# Redesigning an antibody against a TusC homolog

The surface this antibody covers on the TusC homolog from Aliivibrio fischeri centres on a helix that mixes charged and hydrophobic side chains. Part of another helix and some exposed loops complete the site.

Target sequence: MNRLGFVFQSAPHSTSKGREGLDAILAASAYSEDIQIFFIGDGVLQLLKNQEPEKILSRDYISGFKMLELYDLEEIFVCQNAMGNRGIKEEYLLIDVDSISNKDINEKLSQCDQIMVF

Starting antibody Fv: VH: EVQLVESGGGLVQPGRSLRLSCTASGFKLKHDDFSWVRQAPGKGLEWVAEIIKLRPYIHTEYAESVKGRFTISRDDSKSIVYLQMNSLRTEDTALYYCTRLTLALVIEHPIESWFMDVWGKGTTVTVSS VL: DIQMTQSPSSVSASVGDRVTITCRASQSISYYLNWYQQKPGKAPKLLIYAASSLQSGVPSRFSGSGSGTDFTLTISSLQPEDFASYFCQQTFGLRITFGGGTKVEME

Structure prediction before any mutation:
């Protein structure tokens, strides 16, 4: 019973951490059925479907999100404040997520046995 | 068992429209993705468009040569993929294949590799005055 | 778009010959390269994905190698059913592209 939390906090344009995080999730799915994924801060920008194509949206990125669906990774959370502060609505996102409060995110993270940040 | 059957091809004049259909059968997977590939007479293969189902968003992408004129869509209740072709040109003359677009993890590298593992027999579109 | 250059455009060979077909990408595509076989009047058939992974049901005489920009399809001992056209395909870019094809024909 190993609950793993994966936190994405970096903007897609600033690092390769978004892709590294997706790879880590897929690797971990072989060892854990209890995976929770969190997008906070600038990390919420990684989910936008109308990104500039030349800088961020790539087949590799679409592939990563497709693998999450194929592996039935359903517990995907976004910070409500991060969304609101950036004017982002859930309809702008590439995937279906649960928008939750900072308080709820902190509570869920406190229940994870291990947390990895990207 | 797993089959794709294209229909809707024909002879049309330049500037006109045509809608191709691809009927999928033998599929039990609700996550399947599809593409259209065309082949002009005596020429090579050209990818035209793709439709990838993300939860719940549908991602589409087009070859530069057809973007703005062609639209790929799907009706999962009928197991049909469509290609709406508007403002047709003579250079759109080709045999149009429907393909299943499959994603698999290849651990040796590692990568998520897309490939086209199921192909229909194609439907012919001829654009001529 | 990523251009794929295939060579040779055609090759004449005999049964039993070793046939090598190359494919070069206009930029690095890592291992995102597939090979397809197309016989006259038929739809293409997947042979190799991810540069070197053999599709189920494909004979072991077919092999793929390479990474980055230079890729090779090898048929170790040509059989009569191998006379066909062969196409490489990259799936690294947002838009998929094919090579121009290589026709393998009987000498």
């Amino acid at each position: 019973m190993n609950r793993l939390g994966f936190v994405f906090q970096s903007a897609p344009h600033s690092t390769s951490k978004g892709r590294e995080g997706l790879d880590a999730i897929l690797a971990a799915s072989a060892y854990s059925e209890d995976i929770q994924i969190f997008f906070i801060g600038d990390g919420v920008l990684q989910l936008l479907k109308n990104q500039e194509p030349e800088k961020i949206l790539s087949r590799d990125y679409i592939s990563g999100f497709k693998m999450l669906e194929l592996y039935d990774l359903e517990e995907i959370f976004v910070c409500q404040n991060a969304m609101g502060n950036r004017g982002i609505k859930e309809e702008y996102l590439l995937i279906d997520v649960d928008s939750i409060s900072n308080k709820d995110i902190n509570e869920k993270l406190s229940q994870c046995d291990q947390i990895m940040v990207f | 068992e797993v089959q794709l059957v294209e229909s809707g091809g024909g002879l049309v004049q330049p500037g006109r429209s045509l809608r191709l259909s691809c009927t999928a059968s033998g599929f039990k997977l609700k996550h399947d993705d599809f593409s259209w590939v065309r082949q002009a007479p005596g020429k090579g293969l050209e990818w035209v468009a793709e439709i990838i189902k993300l939860r719940p968003y549908i991602h589409t992408e087009y070859a530069e040569s057809v973007k703005g004129r062609f639209t790929i869509s799907r009706d999962d209740s009928k197991s049909i993929v469509y290609l709406q072709m508007n403002s047709l040109r003579t250079e759109d003359t080709a045999l149009y294949y429907c393909t299943r677009l499959t994603l698999a993890l290849v651990i040796e590298h590692p990568i998520e590799s897309w490939f086209m593992d199921v192909w229909g027999k194609g439907t012919t579109v001829t654009v001529s005055s | 778009d990523i251009q794929m250059t295939q060579s040779p455009s055609s090759v004449s060979a005999s049964v039993g010959d070793r046939v090598t077909i190359t494919c070069r990408a206009s930029q690095s595509i890592s291992y995102y390269l597939n090979w397809y076989q197309q016989k006259p009047g038929k739809a293409p058939k997947l042979l190799i994905y991810a540069a070197s992974s053999l599709q189920s049901g494909v004979p072991s005489r077919f092999s793929g190698s390479g990474s980055g920009t230079d890729f090779t399809l090898t048929i170790s001992s040509l059989q009569p059913e191998d006379f066909a056209s062969y196409f490489c395909q990259q799936t690294f870019g947002l838009r998929i592209t094919f090579g121009g094809g290589t026709k393998v024909e009987m000498e």

Numbering is sequential along each chain. Antibody residues are marked heavy or light, and all other numbered residues belong to the target. Every structure and outcome here is a computed prediction, with nothing measured in a lab. Each variant is made from, and compared with, the best design so far: the current lead.

## Tryptophan in place of heavy His59, aspartate in place of heavy Trp114, glutamine in place of light Thr91

How does predicted affinity respond to these replacements? It falls, so the starting design stays.

Originally, heavy His59 rests against Ile62, light Thr91 grazes Arg59, and heavy Trp114 lies across Arg59, Ser63 and Lys66. The variant cannot be placed reliably on the target, so its contacts offer no explanation.

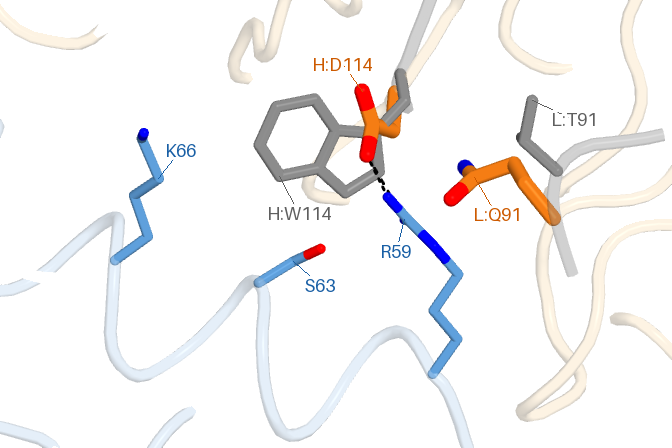
Aspartate in place of heavy Trp114 and glutamine in place of light Thr91 near Arg59, Ser63 and Lys66, with old side chains gray, new ones orange and target residues blue. The close-ups each come from a single predicted structure, whose polar contacts are dashed; only those that persist from model to model count as bonds in the text.

## Lysine in place of heavy Arg55

What does this do to modelled binding strength? It is essentially unaffected, and the current lead stands.

Lysine trades a hydrogen bond to the Leu73 backbone for a salt bridge with Glu74. Both the positive charge and the backbone bond to Asp96 survive, which may explain the tie.

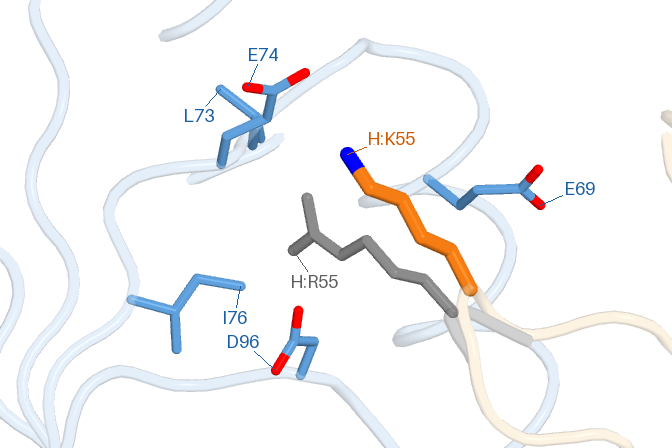
Lysine in place of heavy Arg55, near Leu73, Glu74 and Asp96.

## Tyrosines in place of heavy Leu105 and heavy Glu112

Is this variant predicted to improve on the current lead? Yes, by a large margin, and both tyrosines carry forward.

In the third heavy loop, the leucine only brushes Met67 and Tyr71, whereas heavy Tyr105 presses against Leu26 and Met67 and hydrogen bonds to Asp23. The glutamate pairs with Arg19 but sits near the negative Asp23 and Asp60. Heavy Tyr112 instead hydrogen bonds to Arg19 and Asp23 and lies along the central helix. Less repulsion and fuller packing probably help, though neither replacement is tested alone.

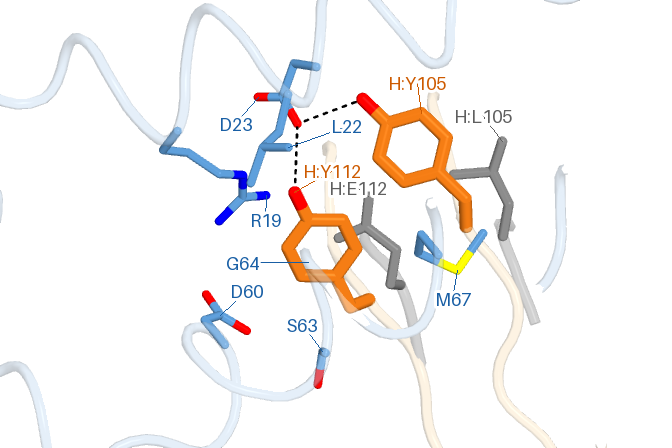
Tyrosines in place of heavy Leu105 and heavy Glu112, near Arg19, Asp23, Asp60 and Met67.

## Arginine in place of heavy Pro56

Could this replacement boost binding? The prediction says yes, and it joins the current lead.

Proline, in the second heavy loop, only skims Ile95 and Asp96. Arginine stretches along Leu94 to Asp96, forms a salt bridge with Asp96, and adds hydrogen bonds with Lys49 and the Glu90 backbone. A long, positive side chain seems well suited to this acidic patch.

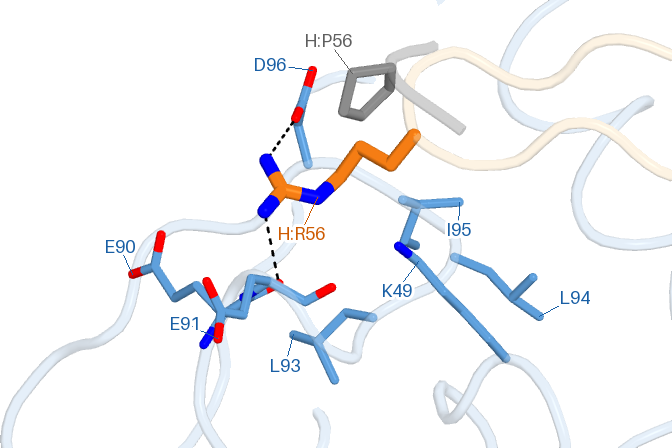
Arginine in place of heavy Pro56, near Lys49, Glu90 and Asp96.

## Serine in place of heavy Arg55, phenylalanine in place of heavy Tyr105, asparagine in place of heavy Tyr112

Is the antibody expected to attach better after these replacements? Yes, and all three are kept.

Serine gives up arginine's contacts with Glu69 and hydrogen bonds to the Asp96 backbone. Phenylalanine stays against Leu26 without the hydrogen bond to Asp23, and asparagine touches only Ser63. Elsewhere, heavy Ile52 settles against Arg59 and Ile62. These mixed changes do not clearly account for the gain.

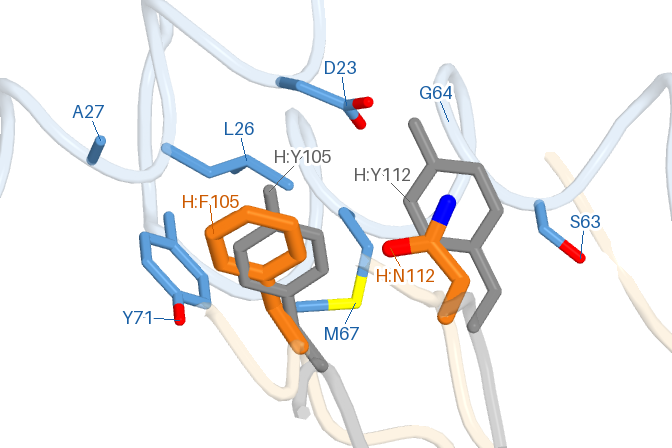
Asparagine in place of heavy Tyr112 and phenylalanine in place of heavy Tyr105, near Asp23, Leu26 and Ser63.

## Isoleucine in place of heavy Arg56

Is this a favourable change for predicted binding? No, it is unfavourable, and arginine stays.

Isoleucine keeps the backbone bond to Leu94 and some packing, but loses the salt bridges that arginine now makes with Glu90 and Asp96, along with the bond to Lys49. Hydrophobic contact apparently cannot make up for them.

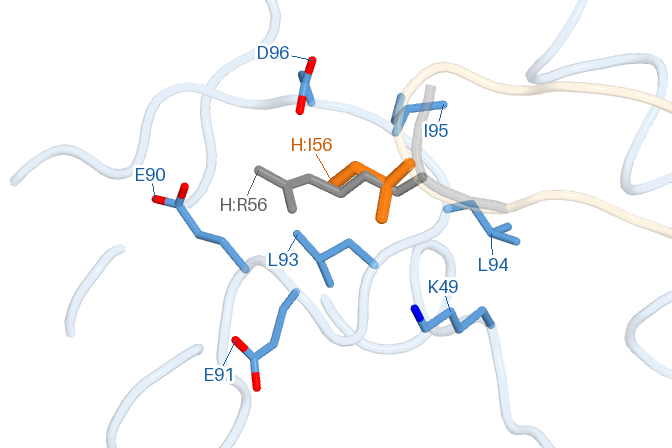
Isoleucine in place of heavy Arg56, near Glu90, Leu94 and Asp96.

## Phenylalanine in place of heavy Ser55, tyrosine in place of light Ile96

Which way does predicted affinity move? It falls sharply, and neither replacement is kept.

Phenylalanine leans on Glu69 and Ile95, losing serine's hydrogen bond to Asp96. The tyrosine keeps isoleucine's contact with Arg59 and adds a hydrogen bond, while heavy Ile52 loses touch with that residue. The larger rings may unsettle their neighbours, and either could be responsible.

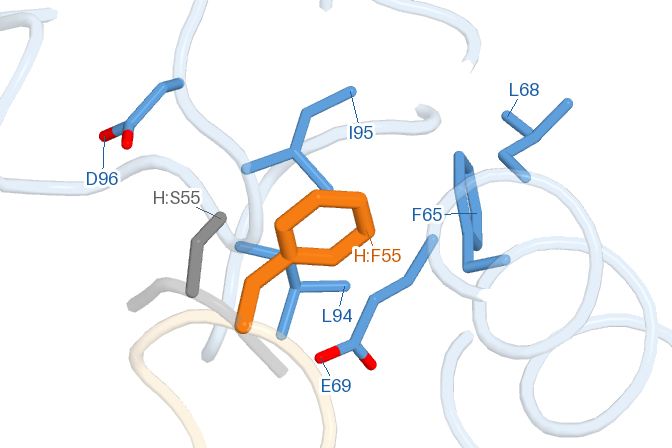
Phenylalanine in place of heavy Ser55, near Glu69, Ile95 and Asp96.

## Tryptophans in place of heavy Ser55 and light Ile96

What is the effect on computed binding strength? It decreases, so the current lead holds.

Heavy Trp55 meets Leu68, Glu69 and Ile95 instead of bonding to Asp96, and light Trp96 remains against Arg59. Heavy Ile52 and heavy Leu54 both part from Ile62, again suggesting that added bulk disturbs nearby packing.

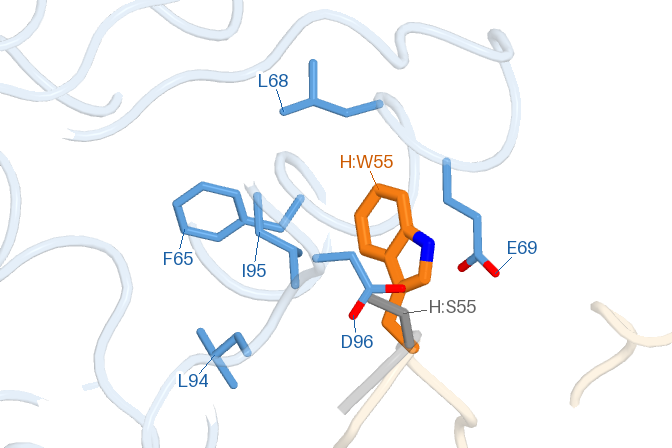
Tryptophan in place of heavy Ser55, near Leu68, Glu69 and Ile95.

## Aspartate in place of heavy Ile52, tyrosine in place of heavy Trp114

Does the prediction put this variant ahead of the current lead? No, it is a large step backward and is dropped.

Isoleucine covers Arg59 and Ile62, whereas aspartate finds no lasting contact. Tyrosine touches Arg59 and Ser63 but lacks tryptophan's hydrogen bond to Ser63. That lost bond and a charge beside hydrophobic Ile62 are both plausible costs.

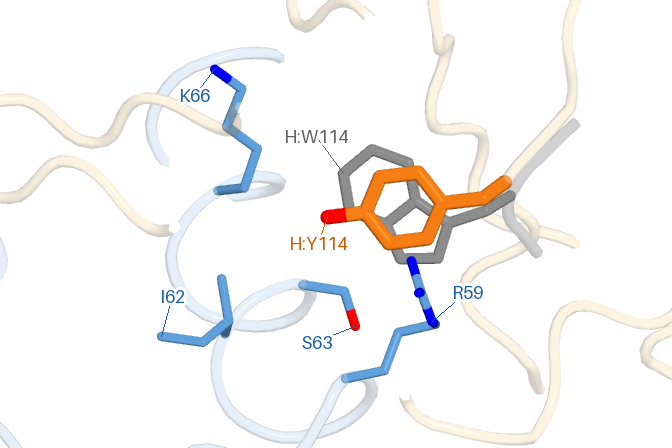
Tyrosine in place of heavy Trp114, near Arg59, Ile62 and Ser63.

## Lysine in place of heavy Arg56, glycine in place of heavy Phe105

Might this pair strengthen binding? No, it is predicted to weaken it greatly, and the current lead remains.

Lysine preserves most of arginine's contacts, but not the salt bridge with Asp96. Glycine, having no side chain, abandons the ring's packing against Asp23 and Leu26. Either loss could matter.

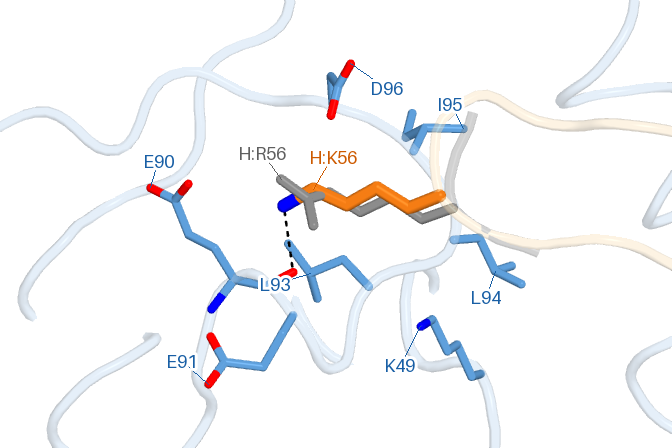
Lysine in place of heavy Arg56, near Lys49, Glu90 and Asp96.

## Tyrosine in place of heavy Asn112, serine in place of light Leu94

Does the modelled antibody hold on better than before? Yes, and this variant becomes the current lead.

Where asparagine reaches only Ser63, tyrosine also meets Arg19, Leu26, Gly64 and Met67 and hydrogen bonds to Asp23. Serine retains leucine's backbone bond to Arg59. The broader packing may help, but the two effects cannot be separated.

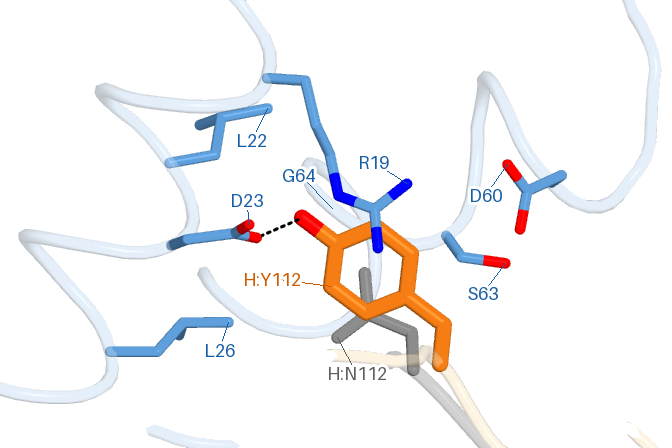
Tyrosine in place of heavy Asn112, near Arg19, Asp23, Leu26 and Ser63.

## Methionine in place of heavy Tyr57, leucine in place of heavy Tyr112

Are these replacements expected to favour binding? They come out neutral and are not adopted.

Methionine keeps contact with Lys49 and Leu94 and exchanges Leu57 for Ile62. Leucine retains only Ser63 and Met67 from the tyrosine's footprint. The contacts leave it unclear why this costs so little.

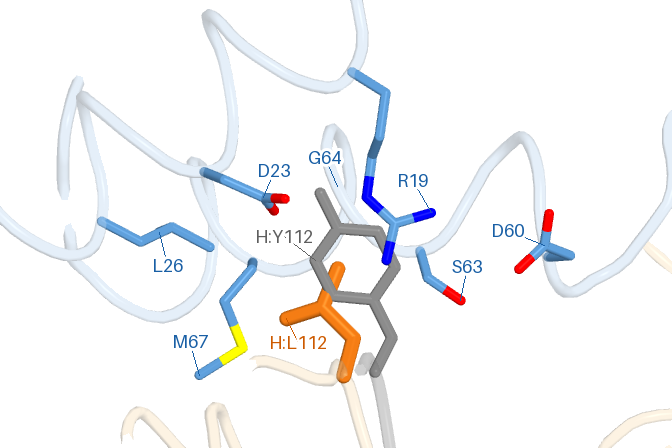
Leucine in place of heavy Tyr112, near Asp23, Ser63 and Met67.

## Isoleucine in place of heavy Leu54, glutamate in place of light Ile96

What happens to predicted affinity? It holds steady, leaving the current lead unchanged.

Heavy Ile54 still touches Lys66 and Leu94 but loses Ile62, Phe65 and Ile95. Light Glu96 adds a salt bridge to the existing contact with Arg59. The loss and the gain may cancel.

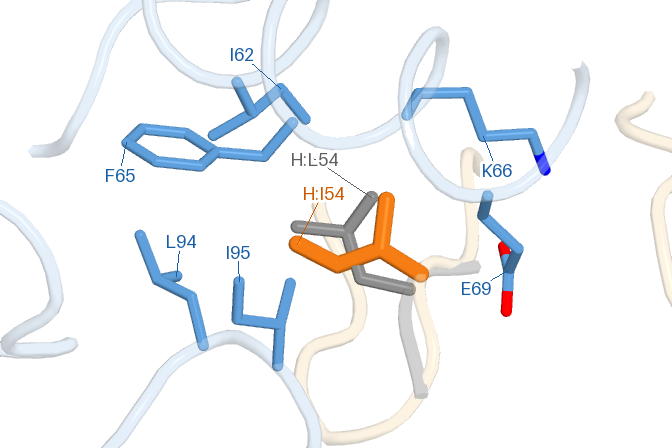
Isoleucine in place of heavy Leu54, near Ile62, Phe65, Lys66 and Leu94.

## Glycine in place of heavy His31, glutamate in place of heavy His59, aspartate in place of heavy Trp114

How do these replacements affect modelled binding strength? It decreases, and the variant is set aside.

Glycine keeps the backbone bond to Lys66 but loses Glu69, while glutamate gives up contact with Arg59 and Ile62. Aspartate forms a salt bridge with Arg59 at the expense of tryptophan's packing and its bond to Ser63. The new charge pair seems too little compensation.

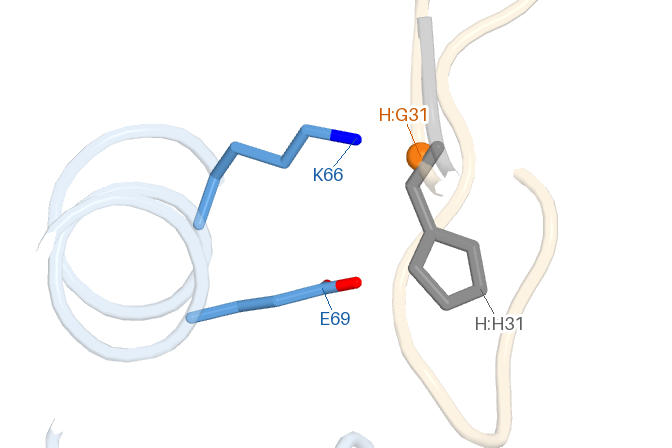
Glycine in place of heavy His31, near Lys66 and Glu69.

## Methionine in place of heavy Tyr112

Is this a predicted improvement on the current lead? No, they are roughly equal, and tyrosine stays.

Methionine lies against the same residues without hydrogen bonding to Asp23, suggesting that neither that bond nor the aromatic ring is essential.

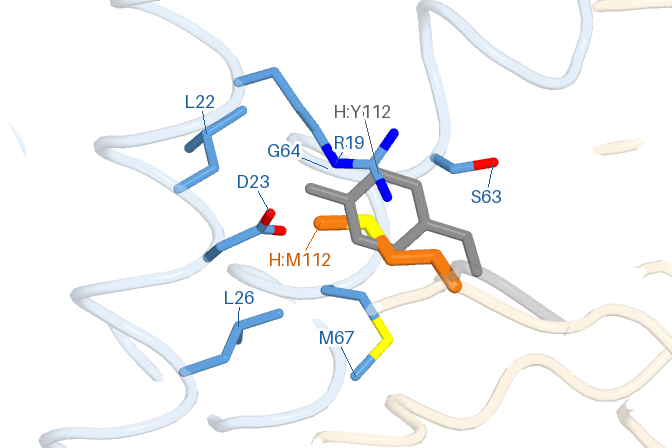
Methionine in place of heavy Tyr112, near Arg19, Asp23, Leu26 and Met67.

## The final design and what this target wants

The best design carries heavy Ser55, heavy Arg56, heavy Phe105, heavy Tyr112 and light Ser94. It is predicted to bind far better than the start, with a confidently modelled interface.

Final sequence: VH: EVQLVESGGGLVQPGRSLRLSCTASGFKLKHDDFSWVRQAPGKGLEWVAEIIKLSRYIHTEYAESVKGRFTISRDDSKSIVYLQMNSLRTEDTALYYCTRLTLAFVIEHPIYSWFMDVWGKGTTVTVSS VL: DIQMTQSPSSVSASVGDRVTITCRASQSISYYLNWYQQKPGKAPKLLIYAASSLQSGVPSRFSGSGSGTDFTLTISSLQPEDFASYFCQQTFGSRITFGGGTKVEME

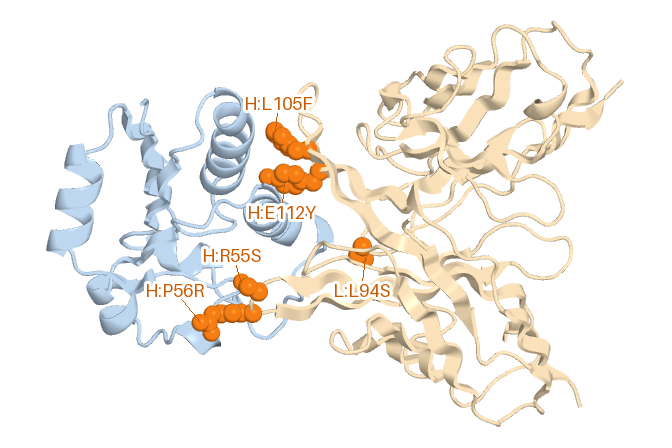
The whole final complex, with the target pale blue, the antibody pale orange and side chains that differ from the start as orange spheres.

The predictions favour arginine at heavy position 56, reaching Glu90 and Asp96, and single replacements support this directly. They also favour designs with an aromatic ring at heavy 105 against Leu26 and a sizeable uncharged residue at heavy 112, where methionine does about as well as tyrosine.

Along the central helix, the favoured designs pair heavy Asp33 with Lys66 and heavy Glu50 with Arg59, though neither is varied here. They keep hydrophobic heavy Ile52 beside Ile62, heavy Trp114 bonded to Ser63, and the third light loop's backbone against Arg59.

The warnings come mostly from combined replacements and are less certain. The predictions lean against acids at heavy 52, 112 or 114, glycine at heavy 105, and large rings placed together at heavy 55 and light 96. On this surface, a new salt bridge appears most useful when the packing around it survives.